# A nanobody against the carrier domain of nonribosomal peptide synthetase 2

The starting design is a nanobody that rests its three CDR loops and part of its framework against the carrier domain of nonribosomal peptide synthetase 2 from *Cochliobolus heterostrophus*. All structures and outcomes here are computed, and none has been tested by experiment.

Target sequence: EQWSKQEEKLRDVMLEALGADHESMSKNTSFYELGMDSISVIGVTQSLKQSGFTKVTTSMILQCPTIRRLAKSLAANS

Starting nanobody: QVQLQESGGGLVQAGGSLRLSCAVSGSDFNIVFLDWYRQAPGKQRELVASLSGDGGTKYADSVKGRFTITRDNAKNTVYLQMNSLKPEDTAVYYCHALVMDEYDPSLVLYYWGQGTQVTVSS

Predicted starting complex, target first:
Amino acid sequence: EQWSKQEEKLRDVMLEALGADHESMSKNTSFYELGMDSISVIGVTQSLKQSGFTKVTTSMILQCPTIRRLAKSLAANS
Amino acid sequence: QVQLQESGGGLVQAGGSLRLSCAVSGSDFNIVFLDWYRQAPGKQRELVASLSGDGGTKYADSVKGRFTITRDNAKNTVYLQMNSLKPEDTAVYYCHALVMDEYDPSLVLYYWGQGTQVTVSS
């Protein structure tokens, strides 16, 4: 399945922030299944903002907890 | 908002068991995480167990296989079953909830219980 540059950047930030292996994530893998918790979601949000996704919020990540949904949400807000 | 009431702490011999309960009350929220944290004297508060709204669980390595987090939706209560307790498990245990407001999901809120002491004697 093709990954856009934005989706690849999101994936790379998420994998690093959650300590997950690259092979454990598809576009539809839930961040909750990767071990995201009430503390790490804060760190994820900051890492994404620092990587250039300046409009991302914790609420967006909680509501859109996959690469596919988060990328779509960020594109709709841009 | 949300109120969290813990119960079930106490003194127990090593190798014993306890079940902690956290009753969740309030309205107009969607629970995203229900967690147990603990804090031993002189240490930072640490995540022990987490239950997501979709049923996923996460445990600290030090408690895997010994502790189980569950939820009874009918009673709106989360439990921590603690088996094979060790003196190292001695701490104040806190219930914690991350919620989103039902009507404004951009409003993310964090709630803590008051804590319950667990003491494991050798």

Residues are numbered sequentially along each chain, without an antibody numbering scheme. In CDR1, Val32 touches the target's Tyr32 and Leu62, while Phe33 spans its Tyr32 and the Met36–Asp37–Ser38 loop. The binder's Asp35 and Tyr37 both hydrogen-bond to that serine, and Lys58 of CDR2 forms a salt bridge with the target's Asp37. CDR3 covers the helix carrying the target's Ser59, Leu62 and Gln63.

Each mutant is compared with the template, meaning the best design up to that point.

## CDR3 and CDR1 along the target surface

Mutant S106F is predicted to be affinity-lowering. Ser106 of CDR3 only grazes the target's Ser59, and phenylalanine finds no lasting partner. The ring probably adds nonpolar surface without burying it.

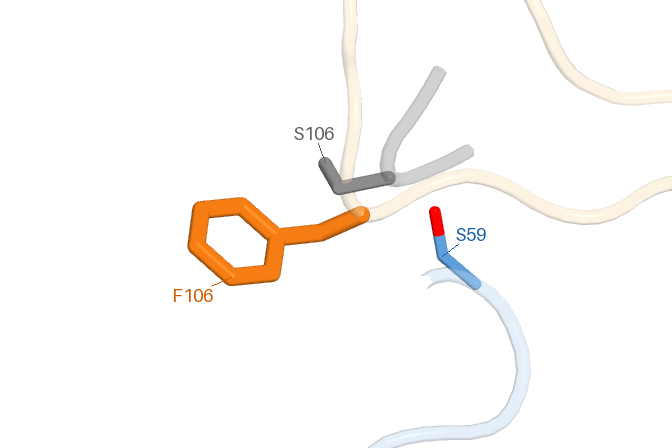
Replacement S106F beside the target's Ser59, with the old side chain gray, the new one orange and target residues blue. Dashes in these pictures mark polar contacts in a single prediction; some don't hold up in repeat predictions, and the text doesn't count them.

The computed effect of V32E is unfavorable for binding. Val32 lies against the target's Tyr32 and Leu62, and with glutamate the complex cannot be modelled reliably. A longer, charged side chain seems poorly suited to these largely nonpolar neighbors.

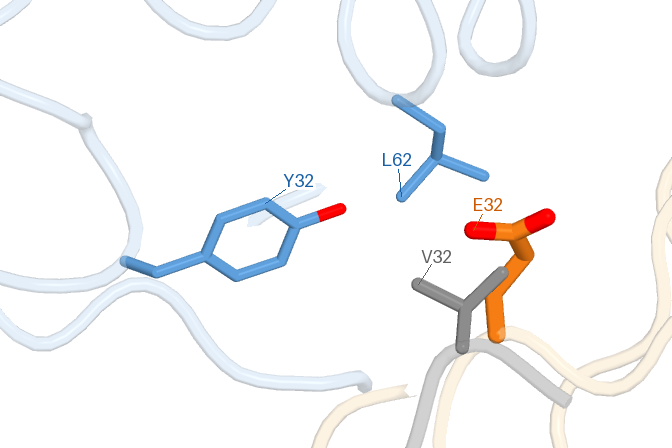
Replacement V32E with the target's Tyr32 and Leu62.

Adding Y110I should make binding no different. Tyr110 of CDR3 brushes the target's Ser38 and Ile42, whereas isoleucine makes no persistent contact. Elsewhere, the binder's Phe33 gains a contact with the target's Leu62. The tyrosine appears to contribute little, and the template stays as it is.

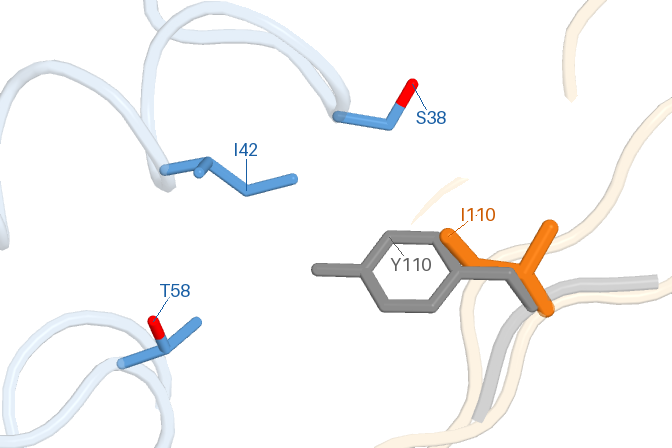
Replacement Y110I near the target's Ser38, Ile42 and Thr58.

Built from the same template, V32L is predicted to be a far weaker binder. Leucine keeps the hydrophobic character that valine presents to the target's Tyr32 and Leu62, yet no dependable binding arrangement emerges. Both leucine and glutamate reach farther than valine and lack its β-branch, so size and shape probably matter here.

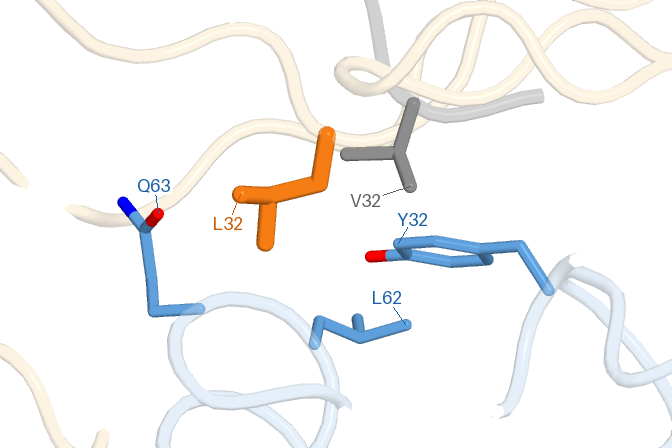
Replacement V32L with the target's Tyr32, Leu62 and Gln63.

Replacement L98Y greatly hurts modelled binding. Leu98 of CDR3 rests against the target's Ser38, and with tyrosine the nanobody's placement becomes uncertain. A rigid ring may crowd this serine, which also takes part in two hydrogen bonds to the binder.

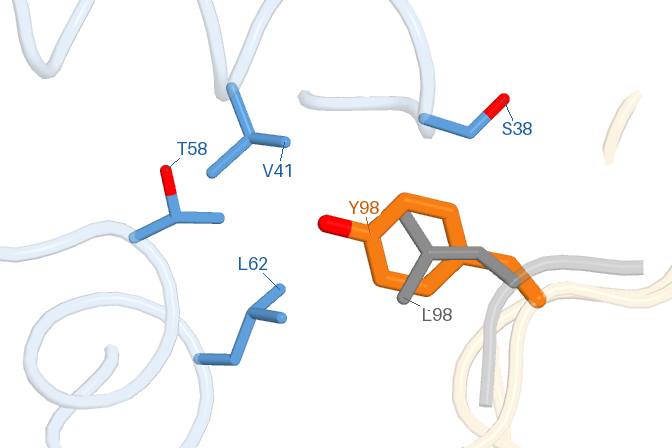
Replacement L98Y among the target's Ser38, Val41, Thr58 and Leu62.

Mutant V108G is predicted to be strongly affinity-lowering. Val108 of CDR3 covers the target's Ser59 and Leu62, and the glycine mutant yields no trustworthy complex. Removing the side chain presumably takes away that cover and may also loosen the loop.

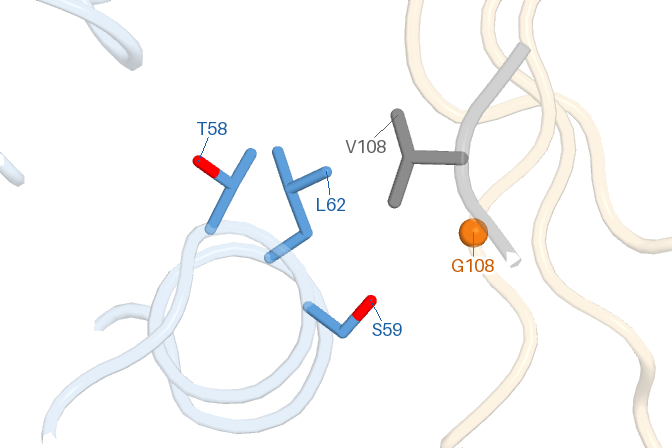
Replacement V108G opposite the target's Thr58, Ser59 and Leu62.

## CDR2 at the target's Tyr32 and CDR3 at its Leu62

For G53I, the computed effect on binding is favorable. Gly53 of CDR2 has no regular contact with the target, but isoleucine reaches the target's Tyr32. A branched hydrocarbon is a good partner for an aromatic ring and probably buries more of it. This mutant becomes the template.

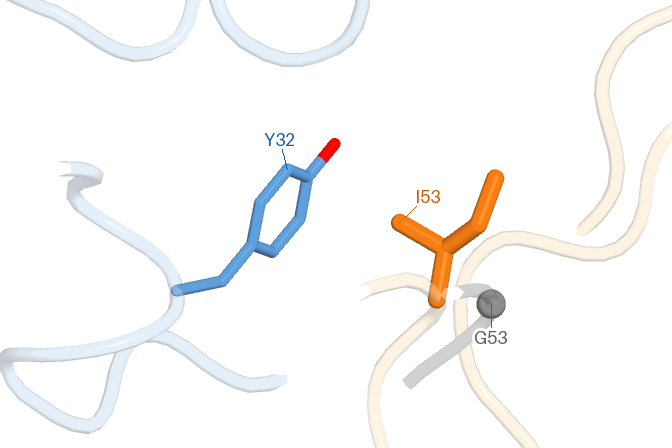
Replacement G53I beside the target's Tyr32.

Adding M100Q to the new template should weaken binding. Met100 of CDR3 lies against the target's Leu62 and Gln63. Glutamine keeps the leucine contact and forms a hydrogen bond to the target's Ser59, but no longer touches Gln63. The new bond apparently does not repay the cost of putting a polar amide where a nonpolar side chain sat.

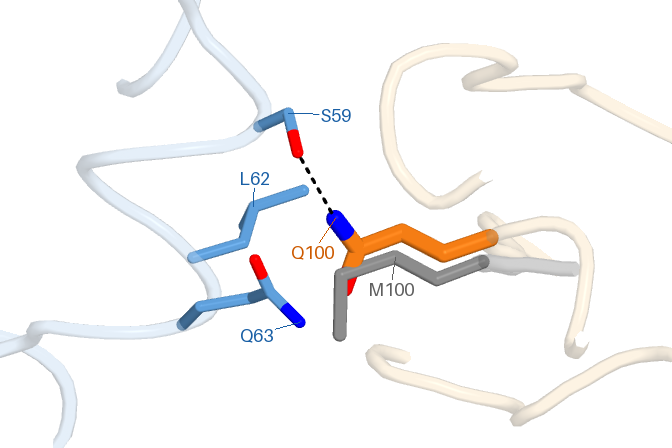
Replacement M100Q with the target's Ser59, Leu62 and Gln63.

## CDR1 opposite the target's Met36–Ser38 loop

Made from the G53I template, F33I is expected to be the weaker binder. Phe33 touches the target's Tyr32, Met36, Asp37 and Ser38, while isoleucine retains only Tyr32 and Asp37. The binder's Leu98 picks up the target's Leu62, but its Lys58 loses close packing with Asp37. Isoleucine seems too small to cover what the ring does.

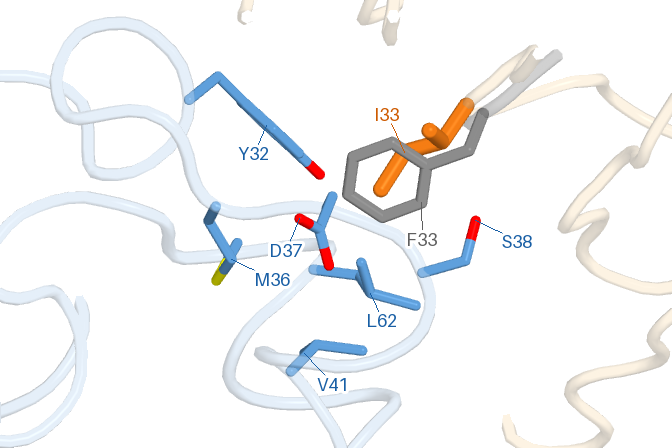
Replacement F33I with the target's Tyr32, Met36, Asp37, Ser38, Val41 and Leu62.

Replacement F33K hurts predicted binding severely. The ring's contacts give way to a complex too uncertain to interpret. Lysine could in principle pair with the target's Asp37, but a slender, charged chain is probably a poor substitute for a broad nonpolar face.

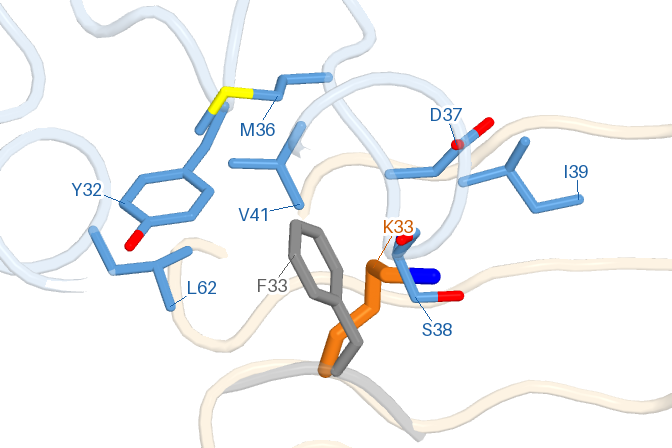
Replacement F33K, laid onto the template's pose, with the target's Tyr32, Met36, Asp37, Ser38 and nearby residues.

Mutant F33M is computed to be sharply affinity-lowering. Methionine is hydrophobic and fairly large, yet the model finds no settled way to dock it in phenylalanine's place. Hydrophobicity alone therefore seems insufficient, and the ring's flat, rigid shape may be what counts.

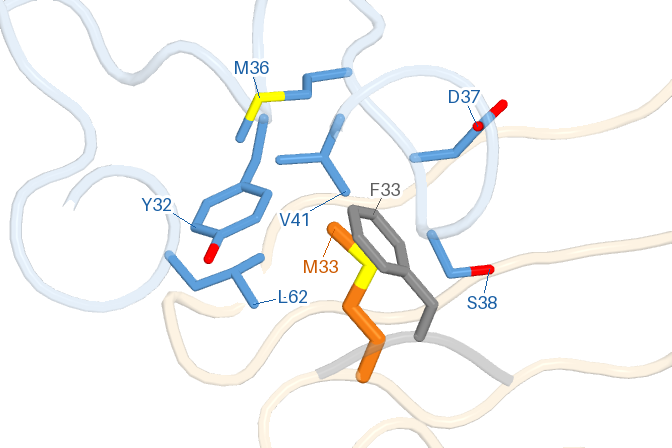
Replacement F33M with the target's Tyr32, Met36, Asp37, Ser38, Val41 and Leu62.

The predicted effect of F33T is highly unfavorable for binding, and again no reliable complex forms. Threonine is short and partly polar, so it is unlikely to stretch from the target's Tyr32 to its Ser38. All the replacements at this position give up the aromatic ring, and the template keeps Phe33.

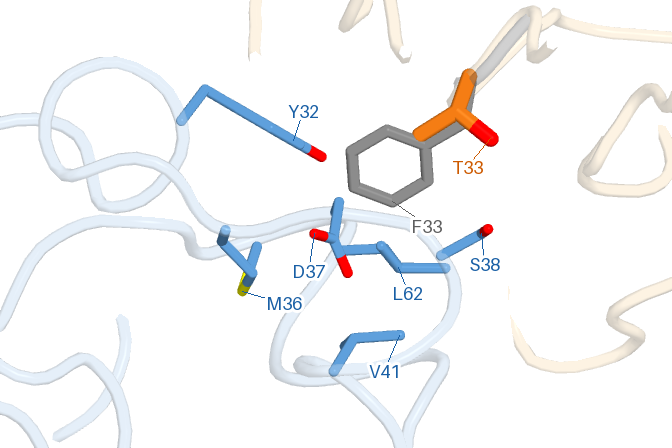
Replacement F33T, laid onto the template's pose, with the target's Tyr32, Met36, Asp37, Ser38 and nearby residues.

Introducing D35N should make binding weaker. Asparagine still hydrogen-bonds to the target's Ser38, as Asp35 does, but the bond from the binder's framework Tyr37 to that serine disappears. A carboxylate accepts hydrogen bonds, whereas an amide can also donate them, so the exchange may upset the network around the serine hydroxyl.

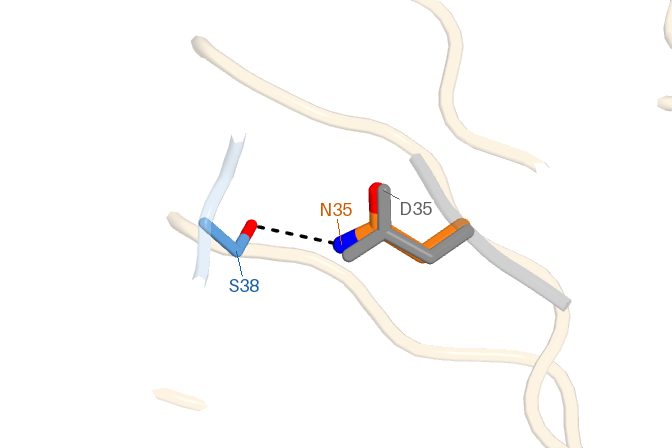
Replacement D35N beside the target's Ser38.

## The CDR3 and CDR2 loops

Against the G53I template, S106W is predicted to be the weaker binder. Serine's glancing contact with the target's Ser59 is traded for a tryptophan contact with its Thr57. A small polar threonine probably offers too little surface to bury an indole ring.

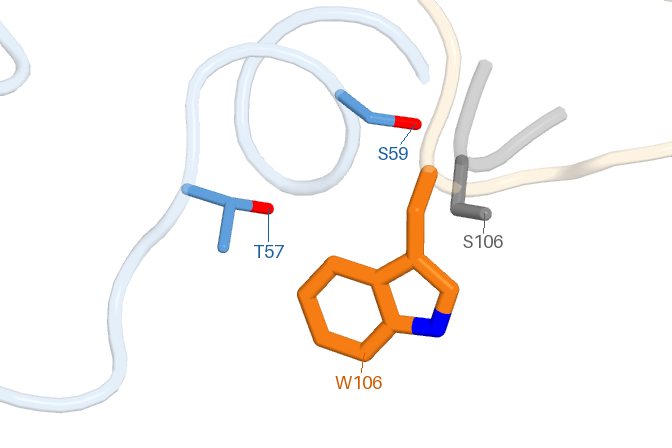
Replacement S106W near the target's Thr57 and Ser59.

Replacement S106Y hurts modelled binding. Tyrosine also reaches the target's Thr57, where serine only skims Ser59. All three aromatics fare worse than serine, with or without a new contact, which suggests that this edge of the interface has little use for bulk.

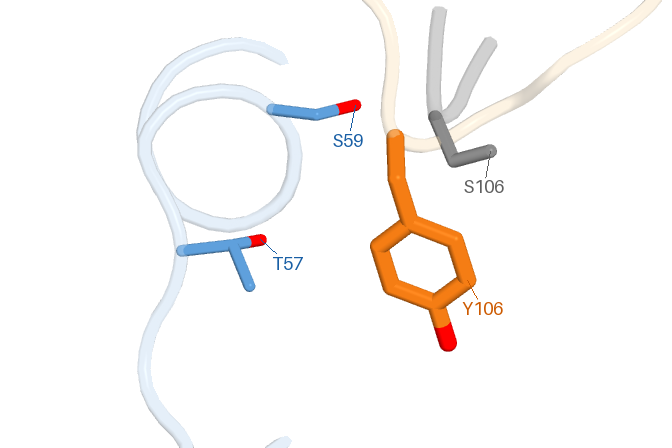
Replacement S106Y near the target's Thr57 and Ser59.

Mutant G56H is predicted to be affinity-enhancing. Gly56 of CDR2 makes no consistent contact, while histidine meets the target's Tyr32 and Glu33. The binder's Lys58 also settles against the target's Gly35. An imidazole is both aromatic and polar, which plausibly suits a site between a tyrosine and a glutamate. The template now carries G53I/G56H.

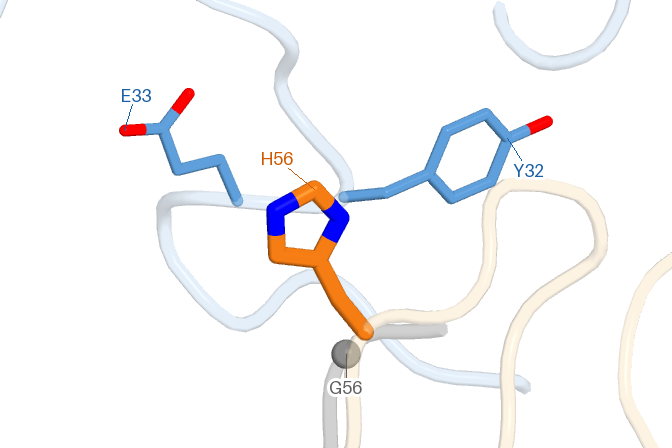
Replacement G56H with the target's Tyr32 and Glu33.

The computed effect of L107T is neutral for binding. Neither leucine nor threonine at this CDR3 position engages the target, which probably explains the tolerance. The neighboring Val108 loses its contact with the target's Leu62, and the contacts do not show why this costs so little. The replacement is not kept.

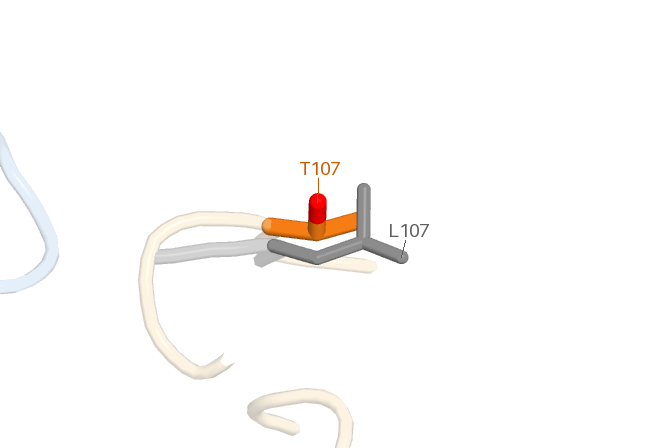
Replacement L107T, with no target residue close enough to be drawn.

Adding M100I to the template should make binding tighter. Isoleucine touches the target's Leu62 and Gln63, just as methionine does, and the binder's framework Leu47 gains a contact with the target's Ile39. Unlike glutamine, isoleucine keeps the position nonpolar, and its stiffer side chain may lose less freedom on binding than methionine. This replacement is kept.

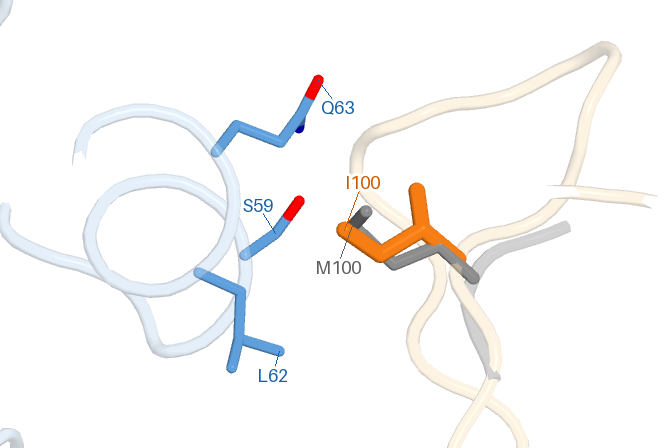
Replacement M100I with the target's Ser59, Leu62 and Gln63.

## The assembled interface

The best design overall is G53I/G56H/M100I. It is predicted to bind far better than the starting nanobody, and its interface is modelled with confidence.

Final nanobody: QVQLQESGGGLVQAGGSLRLSCAVSGSDFNIVFLDWYRQAPGKQRELVASLSIDGHTKYADSVKGRFTITRDNAKNTVYLQMNSLKPEDTAVYYCHALVIDEYDPSLVLYYWGQGTQVTVSS

In this complex, the binder's Val32, Phe33, Ser52, Ile53, Asp54 and His56 surround the target's Tyr32. Asp54 also hydrogen-bonds to the target's Ser30, and the backbone of the binder's Pro105 bonds to its Ser59 and Gln63.

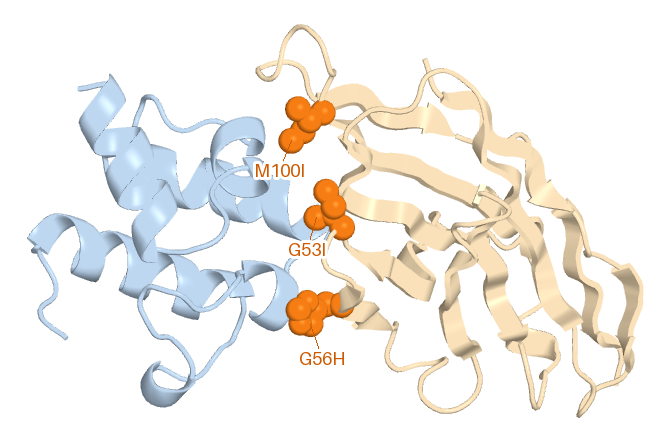
The whole final complex, with the target pale blue, the binder pale orange and the side chains that differ from the start as orange spheres.

## What the target wants from a binder

The predictions favor close cover of the target's Tyr32 and Leu62. On the binder, that means a compact valine at 32, the phenylalanine ring at 33, and branched nonpolar side chains at 100 and 108. In CDR2, they favor isoleucine at 53 and histidine at 56 over glycine, extending contact around the target's tyrosine.

At the target's Ser38, they favor aspartate at binder position 35, hydrogen-bonding alongside Tyr37, with leucine close by at 98. The salt bridge from the binder's Lys58 to the target's Asp37 is present in both the starting and final designs, although no mutant tests it directly.

The changes to avoid, by these predictions, are longer side chains at 32, loss of the ring at 33, asparagine at 35, tyrosine at 98, glutamine at 100, aromatics at 106 and glycine at 108. Positions 107 and 110 each tolerate the replacement tried and appear to carry little of the interface.